# Mutating a minibinder against an HTH marR-type domain-containing protein

The target is an HTH marR-type domain-containing protein from the Terrabacteria group.

Target sequence: MAELSKANTRRPGHLRLEGEVVGLSFRMQARLEAQFTELAAQCGLSAVQAKVLLQLPAGGATTMQALAGQLQYDASNLTGVVDRLESMGAVRRQPHPEDRRVKRVELTDDGRRMREAFWEKLTNRSGPLGRLNSRELISLRALLATAMRDPAG

Starting binder: SQEDAEKLYEEVKQLWYEVDYGPNDKASRKDYIKRSWDIADRLADLEEESDVDPELLEKISKILHKISIVLNFSGDYDV

Modelled complex:
Amino acid sequence: MAELSKANTRRPGHLRLEGEVVGLSFRMQARLEAQFTELAAQCGLSAVQAKVLLQLPAGGATTMQALAGQLQYDASNLTGVVDRLESMGAVRRQPHPEDRRVKRVELTDDGRRMREAFWEKLTNRSGPLGRLNSRELISLRALLATAMRDPAG
Amino acid sequence: SQEDAEKLYEEVKQLWYEVDYGPNDKASRKDYIKRSWDIADRLADLEEESDVDPELLEKISKILHKISIVLNFSGDYDV
Repeated sequence: MAELSKANTRRPGHLRLEGEVVGLSFRMQARLEAQFTELAAQCGLSAVQAKVLLQLPAGGATTMQALAGQLQYDASNLTGVVDRLESMGAVRRQPHPEDRRVKRVELTDDGRRMREAFWEKLTNRSGPLGRLNSRELISLRALLATAMRDPAG
Repeated sequence: SQEDAEKLYEEVKQLWYEVDYGPNDKASRKDYIKRSWDIADRLADLEEESDVDPELLEKISKILHKISIVLNFSGDYDV
């Protein structure tokens, strides 16, 4: 995008091309979300429960605030998701050692096994981008990174 | 070469361990992302070589996939 801006590309064709890419981007996002949701469901998880499970590290507990920030969720939305995961035995809450009002979340042994089973499904399934070869994926990655970059760098 | 692929396999396993057990601050995540991109580029180069075990390349790719999801999970599925 930045290079096209530098080229002063205010032309009728440029606006149509940008619109076509926007439409394809929405459709690709929908396909990626659908696949993720389907694979999560095969493990008995909602998509958001699966996201939480993937973000919890094996090496310790994470505060609810840190987890919400990493997933860009409101804390109220995250609480219900964690409640459900706890009822399933996948996570446990524990008070922060220095402040009992702060809750920390960590994977249980069952949660680690559930996370590993989900990784197996994700890594064995060709995704919606599976028609692209490695060079095409590297090129797409670079273009997406450019488009998403904060202008300040 | 097969030796380069075996080295890359050890590197991707170490990176995964650091992602899953190591520091998670912003500087650490930037380092992990940079390393994961380097591994992906080198894996693509190795895929073009005829003398590299394809099962080893698949093992590298699967671990890299896990790393990439964890590091680049932007919350795109937020509601």

Every structure and binding outcome here is computed rather than measured.

## Round 1: K66->N

Is K66->N favourable or unfavourable for binding?

Prediction: Strongly unfavourable. In the parent (the best design so far, here the starting binder), K66 on helix 3 lies against target W119. Asparagine may be too short to cover that ring, but the mutant cannot be placed reliably, so this is an inference. The parent stays.

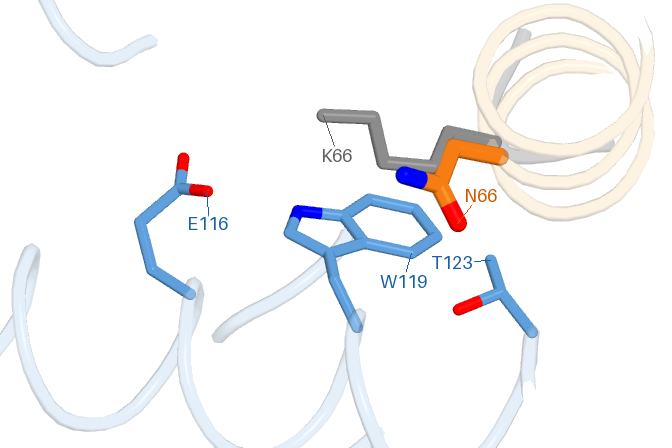
K66->N near target E116, W119 and T123, with the old side chain gray, the new one orange and target residues blue. In every panel, a dashed line is a polar contact in that particular model; the text counts only contacts that most of the models share.

## Round 2: D78->Y

Say we introduce D78->Y: does binding gain, lose or hold steady?

Prediction: No real change. Neither aspartate nor tyrosine makes lasting target contact from the binder's tail. The mutation is dropped.

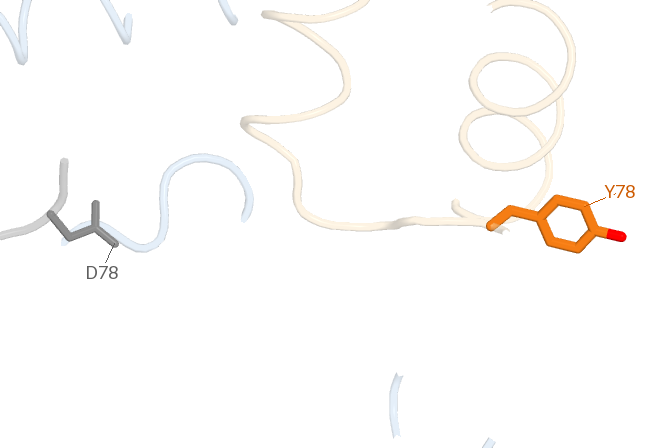
D78->Y, with the old binder overlaid on the new pose and no target residue near enough to show.

## Round 3: Y21->I

How would Y21->I change the interaction with the target?

Prediction: It would weaken it. Y21, on binder helix 1, rests against target loop residues A58 and G59, which isoleucine only grazes. Binder D20 also loses its backbone hydrogen bonds to both, outweighing, it seems, a new contact between binder I69 and target L122. Y21 stays.

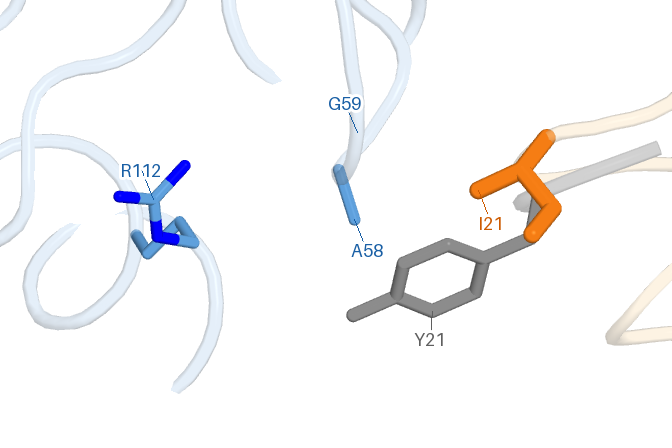
Y21->I beside target A58, G59 and R112.

## Round 4: D78->Q

Does D78->Q compromise binding relative to the parent?

Prediction: No, it matches it. Glutamine also finds no stable partner from the binder's tail, so the charge here appears unimportant. The parent is unchanged.

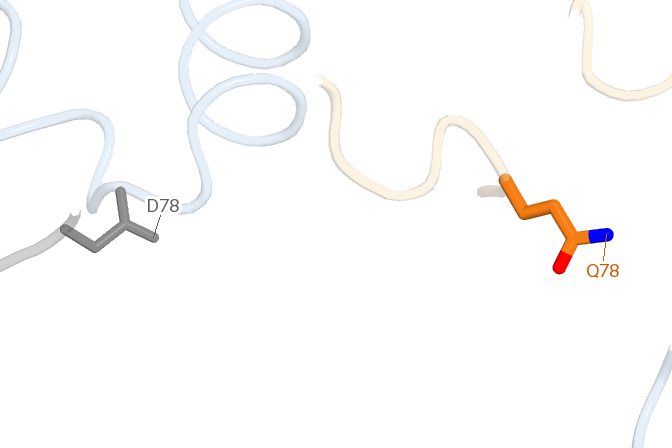
D78->Q, with the old binder superimposed on the new pose and no target residue within drawing range.

## Round 5: F73->Y

Is F73->Y favourable or unfavourable for binding?

Prediction: Neither; it looks neutral. F73, on binder helix 3, meets target F36, K51 and Q55. Tyrosine keeps the last two but loses F36, and its hydroxyl brings no evident benefit. It is not kept.

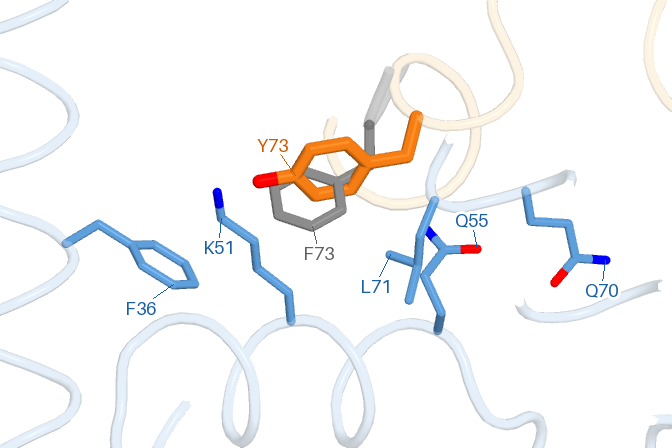
F73->Y among target F36, K51, Q55, Q70 and L71.

## Round 6: A44->I/V70->R/Y77->L

Suppose the binder carries A44->I/V70->R/Y77->L: gain, loss or no real change?

Prediction: No real change. On binder helix 2, I44 presses against target S134 and I138, which alanine only brushed, while binder E47 loses its hydrogen bond to S134. In the tail, L77 newly reaches target M148.

Binder V70 touches target W119 and makes a backbone hydrogen bond to Q55. Arginine instead leans on Q55 and bonds to the target backbone at L54 and L56, but brings its positive charge near target R115. Gains and costs may cancel, and none of the three is kept.

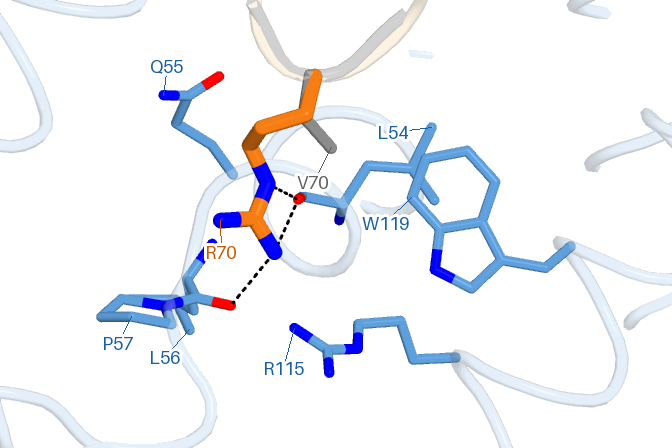
V70->R near target L54, Q55, L56, R115 and W119.

## Round 7: Y21->A

What would Y21->A do to the interaction?

Prediction: It would weaken it. Alanine loses hold of target A58 and G59, and binder D20's backbone bonds to them vanish again. The tyrosine ring probably steadies the two backbones against each other. Y21 remains.

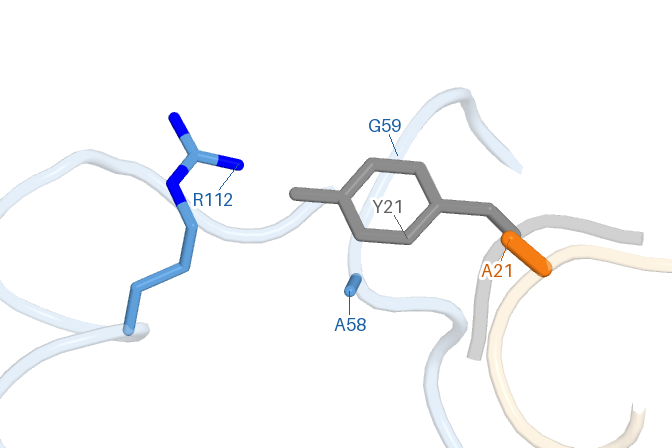
Y21->A beside target A58, G59 and R112.

## Round 8: I69->F

Does I69->F compromise binding relative to the parent?

Prediction: No, it's an improvement. From binder helix 3, isoleucine touches only target W119, whereas phenylalanine reaches F36, L54, W119 and L122. The larger ring likely fills a hydrophobic pocket that was partly empty. This mutant becomes the parent.

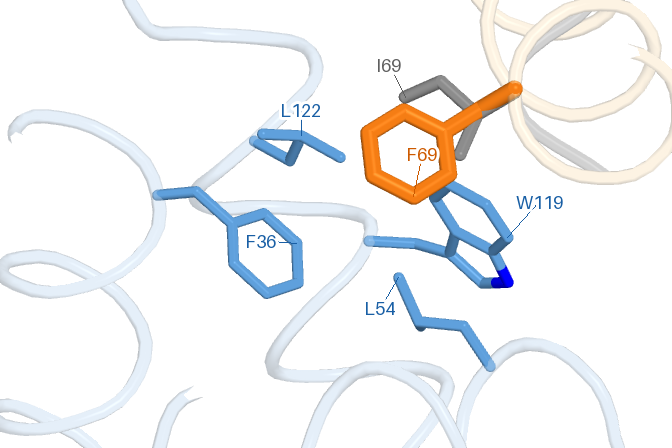
I69->F among target F36, L54, W119 and L122.

## Round 9: Y21->I/A44->G/F73->G

Is Y21->I/A44->G/F73->G favourable or unfavourable for binding?

Prediction: Strongly unfavourable. No trustworthy pose emerges. In the parent, binder Y21 covers target A58 and G59, binder A44 skims target S134, R135 and I138, and binder F73 meets target K51. Y21->I is already costly alone, and two glycines could loosen the helices, but their shares cannot be separated. The parent stays.

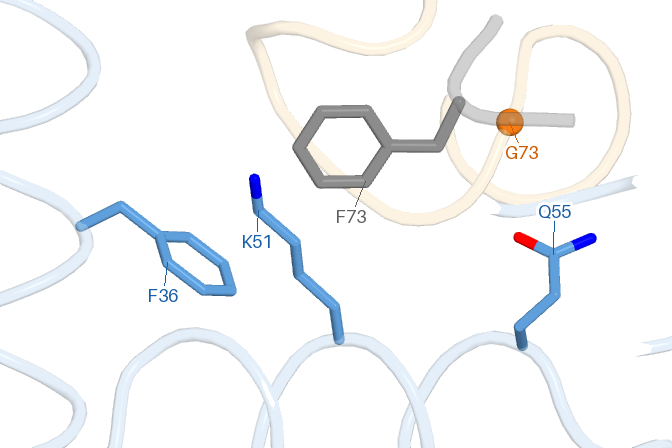
F73->G near target F36, K51 and Q55.

## Round 10: Y21->L/W37->Q/D41->H

Say we introduce Y21->L/W37->Q/D41->H: gain, loss or no real change in binding?

Prediction: A large loss. Binder L21 keeps target A58 but not G59. On binder helix 2, Q37 keeps tryptophan's contact with target R141 but loses A145, and H41 trades the salt bridge to R141 for contact with target I138. Backbone bonds from binder D20 to target A58 and G59, and from binder V70 to target Q55, also disappear. The damage cannot be pinned on one mutation, and all are discarded.

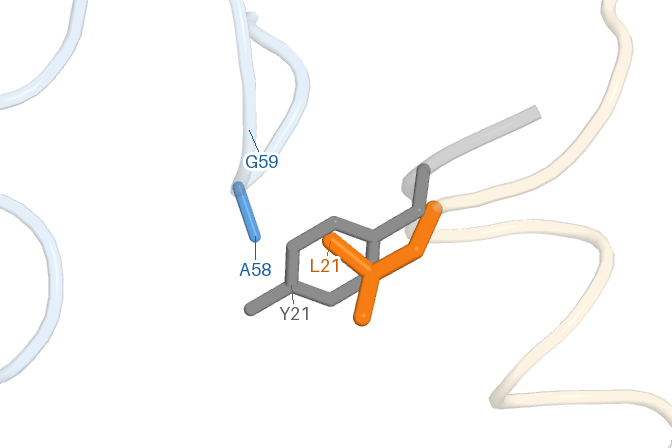
Y21->L beside target A58 and G59.

## Round 11: D20->E/Y21->M/F73->T

How would D20->E/Y21->M/F73->T change the interaction?

Prediction: It would weaken it. Binder E20 preserves the salt bridge to target R115 but none of aspartate's bonds to the A58 and G59 backbone, and binder M21 touches only G59. Binder T73 exchanges contact with target K51 for a hydrogen bond to Q55. A looser grip on the loop is a plausible cause, though not an isolated one. The parent is retained.

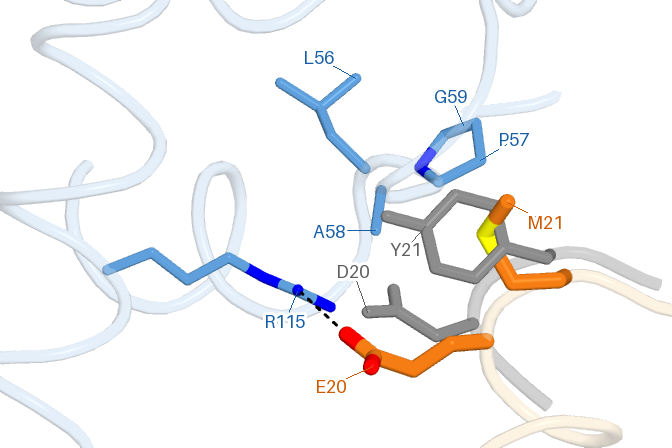
D20->E and Y21->M along target L56, P57, A58, G59 and R115.

## Round 12: D41->E

Does D41->E compromise binding relative to the parent?

Prediction: No, it improves it. On binder helix 2, glutamate maintains the salt bridge to target R141 and adds contact with target I138. Its extra methylene seems to provide packing without sacrificing charge. E41 is carried forward.

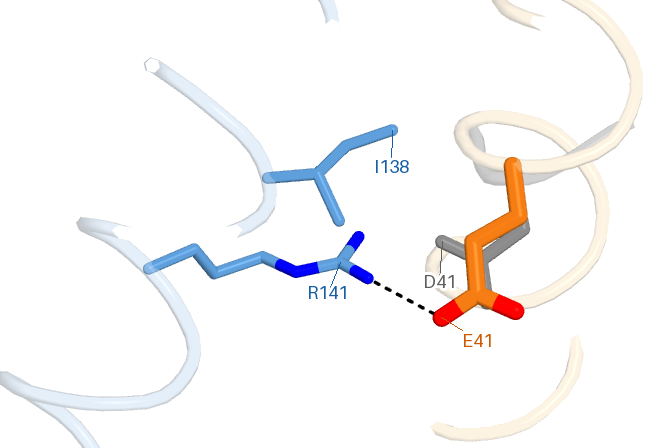
D41->E with target I138 and R141.

## Round 13: S74->A

Is S74->A favourable or unfavourable for binding?

Prediction: Neither. Serine on binder helix 3 just brushes target Q70 and Q72. Alanine settles against Q70, apparently too small a change to matter. The parent stays.

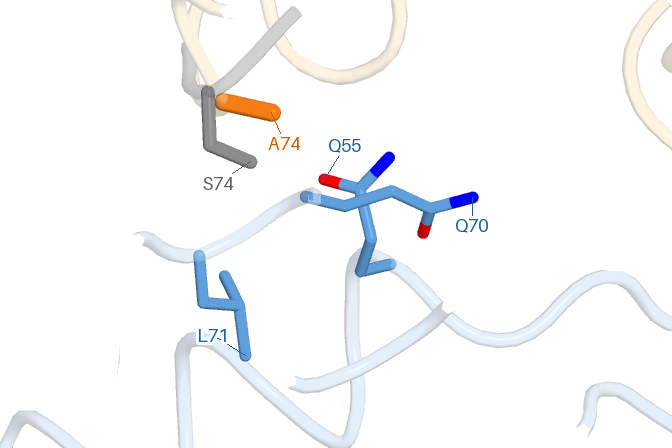
S74->A near target Q55, Q70 and L71.

## Round 14: H65->F/F73->M/S74->A

Suppose the binder carries H65->F/F73->M/S74->A: gain, loss or no real change?

Prediction: A gain. All three lie on binder helix 3. F65 retains histidine's contacts with target L122 and T123 and adds W119. M73 gives up phenylalanine's firm contact with target K51 and only skims K51, Q55, Q70 and L71, while A74, like serine, grazes target Q70.

A nonpolar ring at 65 suits the hydrophobic surface and is the likeliest contributor, since S74->A looks neutral alone, but neither F65 nor M73 is tested separately. All three join the parent.

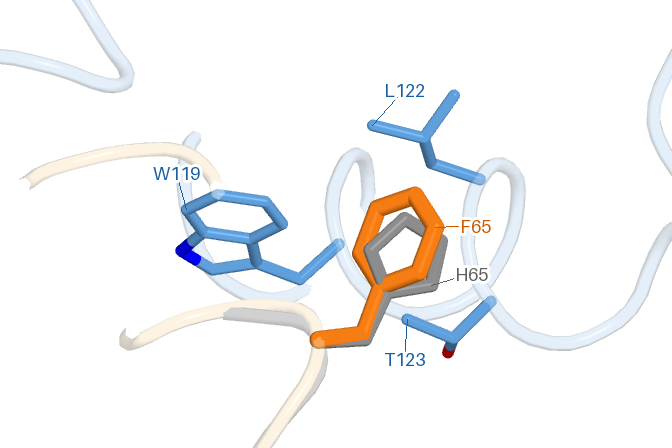
H65->F against target W119, L122 and T123.

## Round 15: N72->H

How would N72->H change the interaction?

Prediction: It likely wouldn't change it. This position on binder helix 3 has no persistent target contact with either side chain. N72 stays.

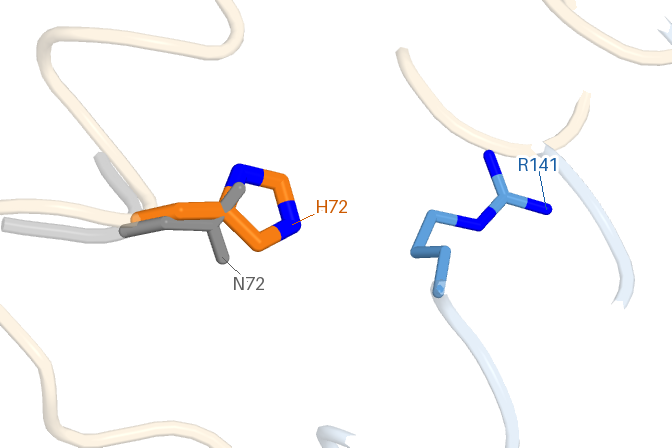
N72->H with target R141.

## Round 16: N24->H

Does N24->H compromise binding relative to the parent?

Prediction: No, it matches it. N24, in a binder loop, makes only glancing contact with target Q70, and histidine loses that at no apparent cost. It is not adopted.

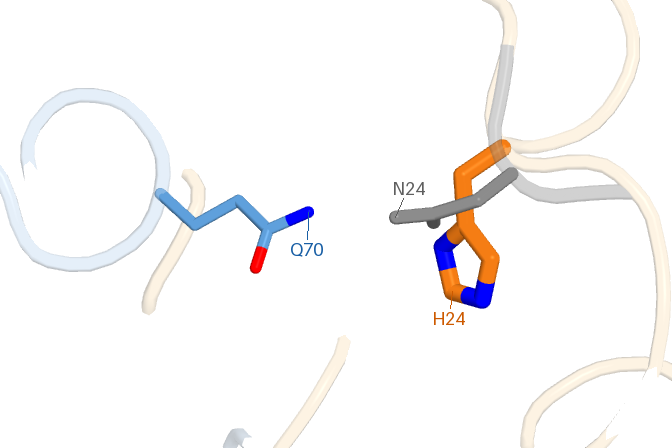
N24->H near target Q70.

## Round 17: N24->F

Is N24->F favourable or unfavourable for binding?

Prediction: Neither; it looks neutral. Phenylalanine does rest against target Q70, but one contact between this binder loop and a polar side chain seems to add little. N24 remains.

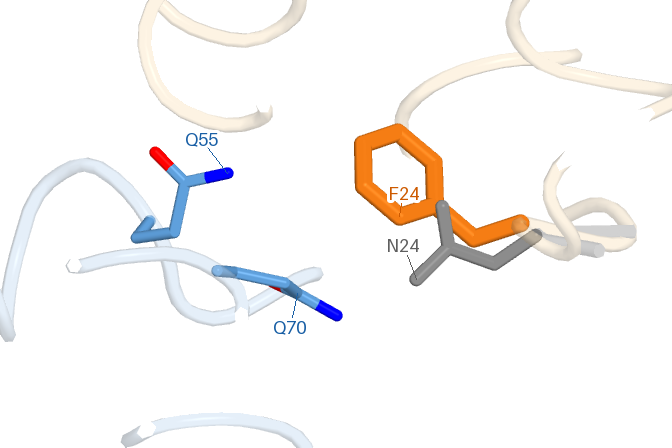
N24->F near target Q55 and Q70.

## Round 18: E48->Q

Say we introduce E48->Q: gain, loss or no real change in binding?

Prediction: No real change. Glutamine on binder helix 2 forfeits the salt bridge to target R135. Binder W37 also loses target A145 and binder E41 its bridge to target R141, while binder M73 gains target Q55. The contacts do not explain why these losses are tolerated. E48 stays.

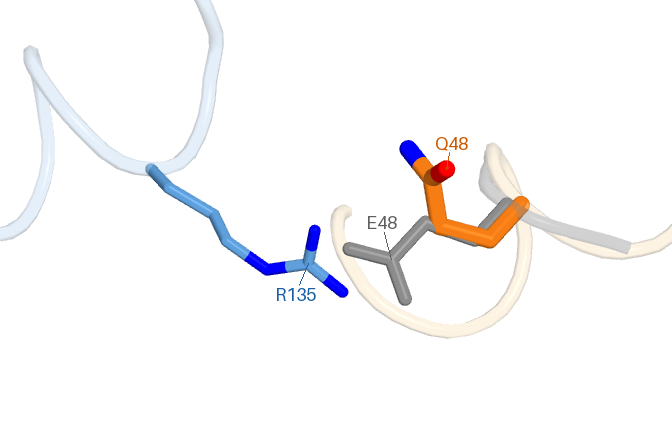
E48->Q beside target R135.

## The resulting design

The best design, from round 14, carries D41->E/H65->F/I69->F/F73->M/S74->A. It has a confidently modelled interface and is predicted to bind far better than the starting binder.

Final binder: SQEDAEKLYEEVKQLWYEVDYGPNDKASRKDYIKRSWDIAERLADLEEESDVDPELLEKISKILFKISFVLNMAGDYDV

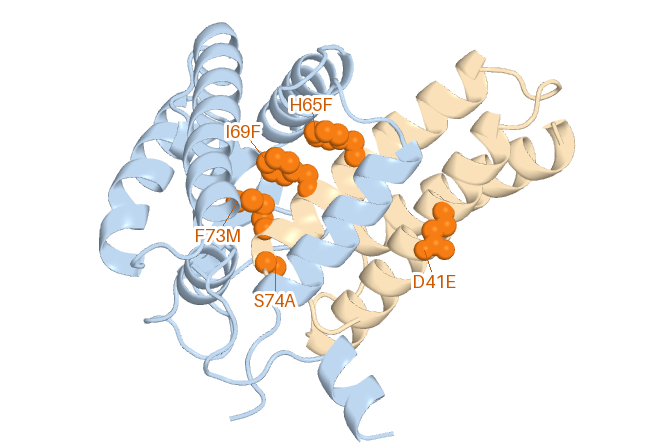
The whole final complex, with the target pale blue, the binder pale orange and side chains changed from the start as orange spheres.

## What does this target want from a binder?

The predictions favour aromatic bulk on binder helix 3: F69 in the pocket formed by target F36, L54, W119 and L122, and probably F65 over W119, L122 and T123. Binder K66 lies along target W119 and, in the final model, pairs with E116; asparagine there is best avoided. Binder V70 adds W119 contact and a backbone bond to target Q55.

At the target's A58 and G59 loop, they favour binder Y21 beside D20, which bonds to the loop backbone and pairs with target R115. Every tested replacement of Y21, alone or in combination, accompanies the loss of those backbone bonds and weaker predicted binding.

On binder helix 2, they favour E41, long enough to touch target I138 while pairing with R141, alongside W37 against R141 and A145. Binder D45 and E48 pair with target R135, though E48's charge looks dispensable.

The single substitutions tried at binder positions 24, 72, 73, 74 and 78 offer little predicted benefit, even when they add a contact.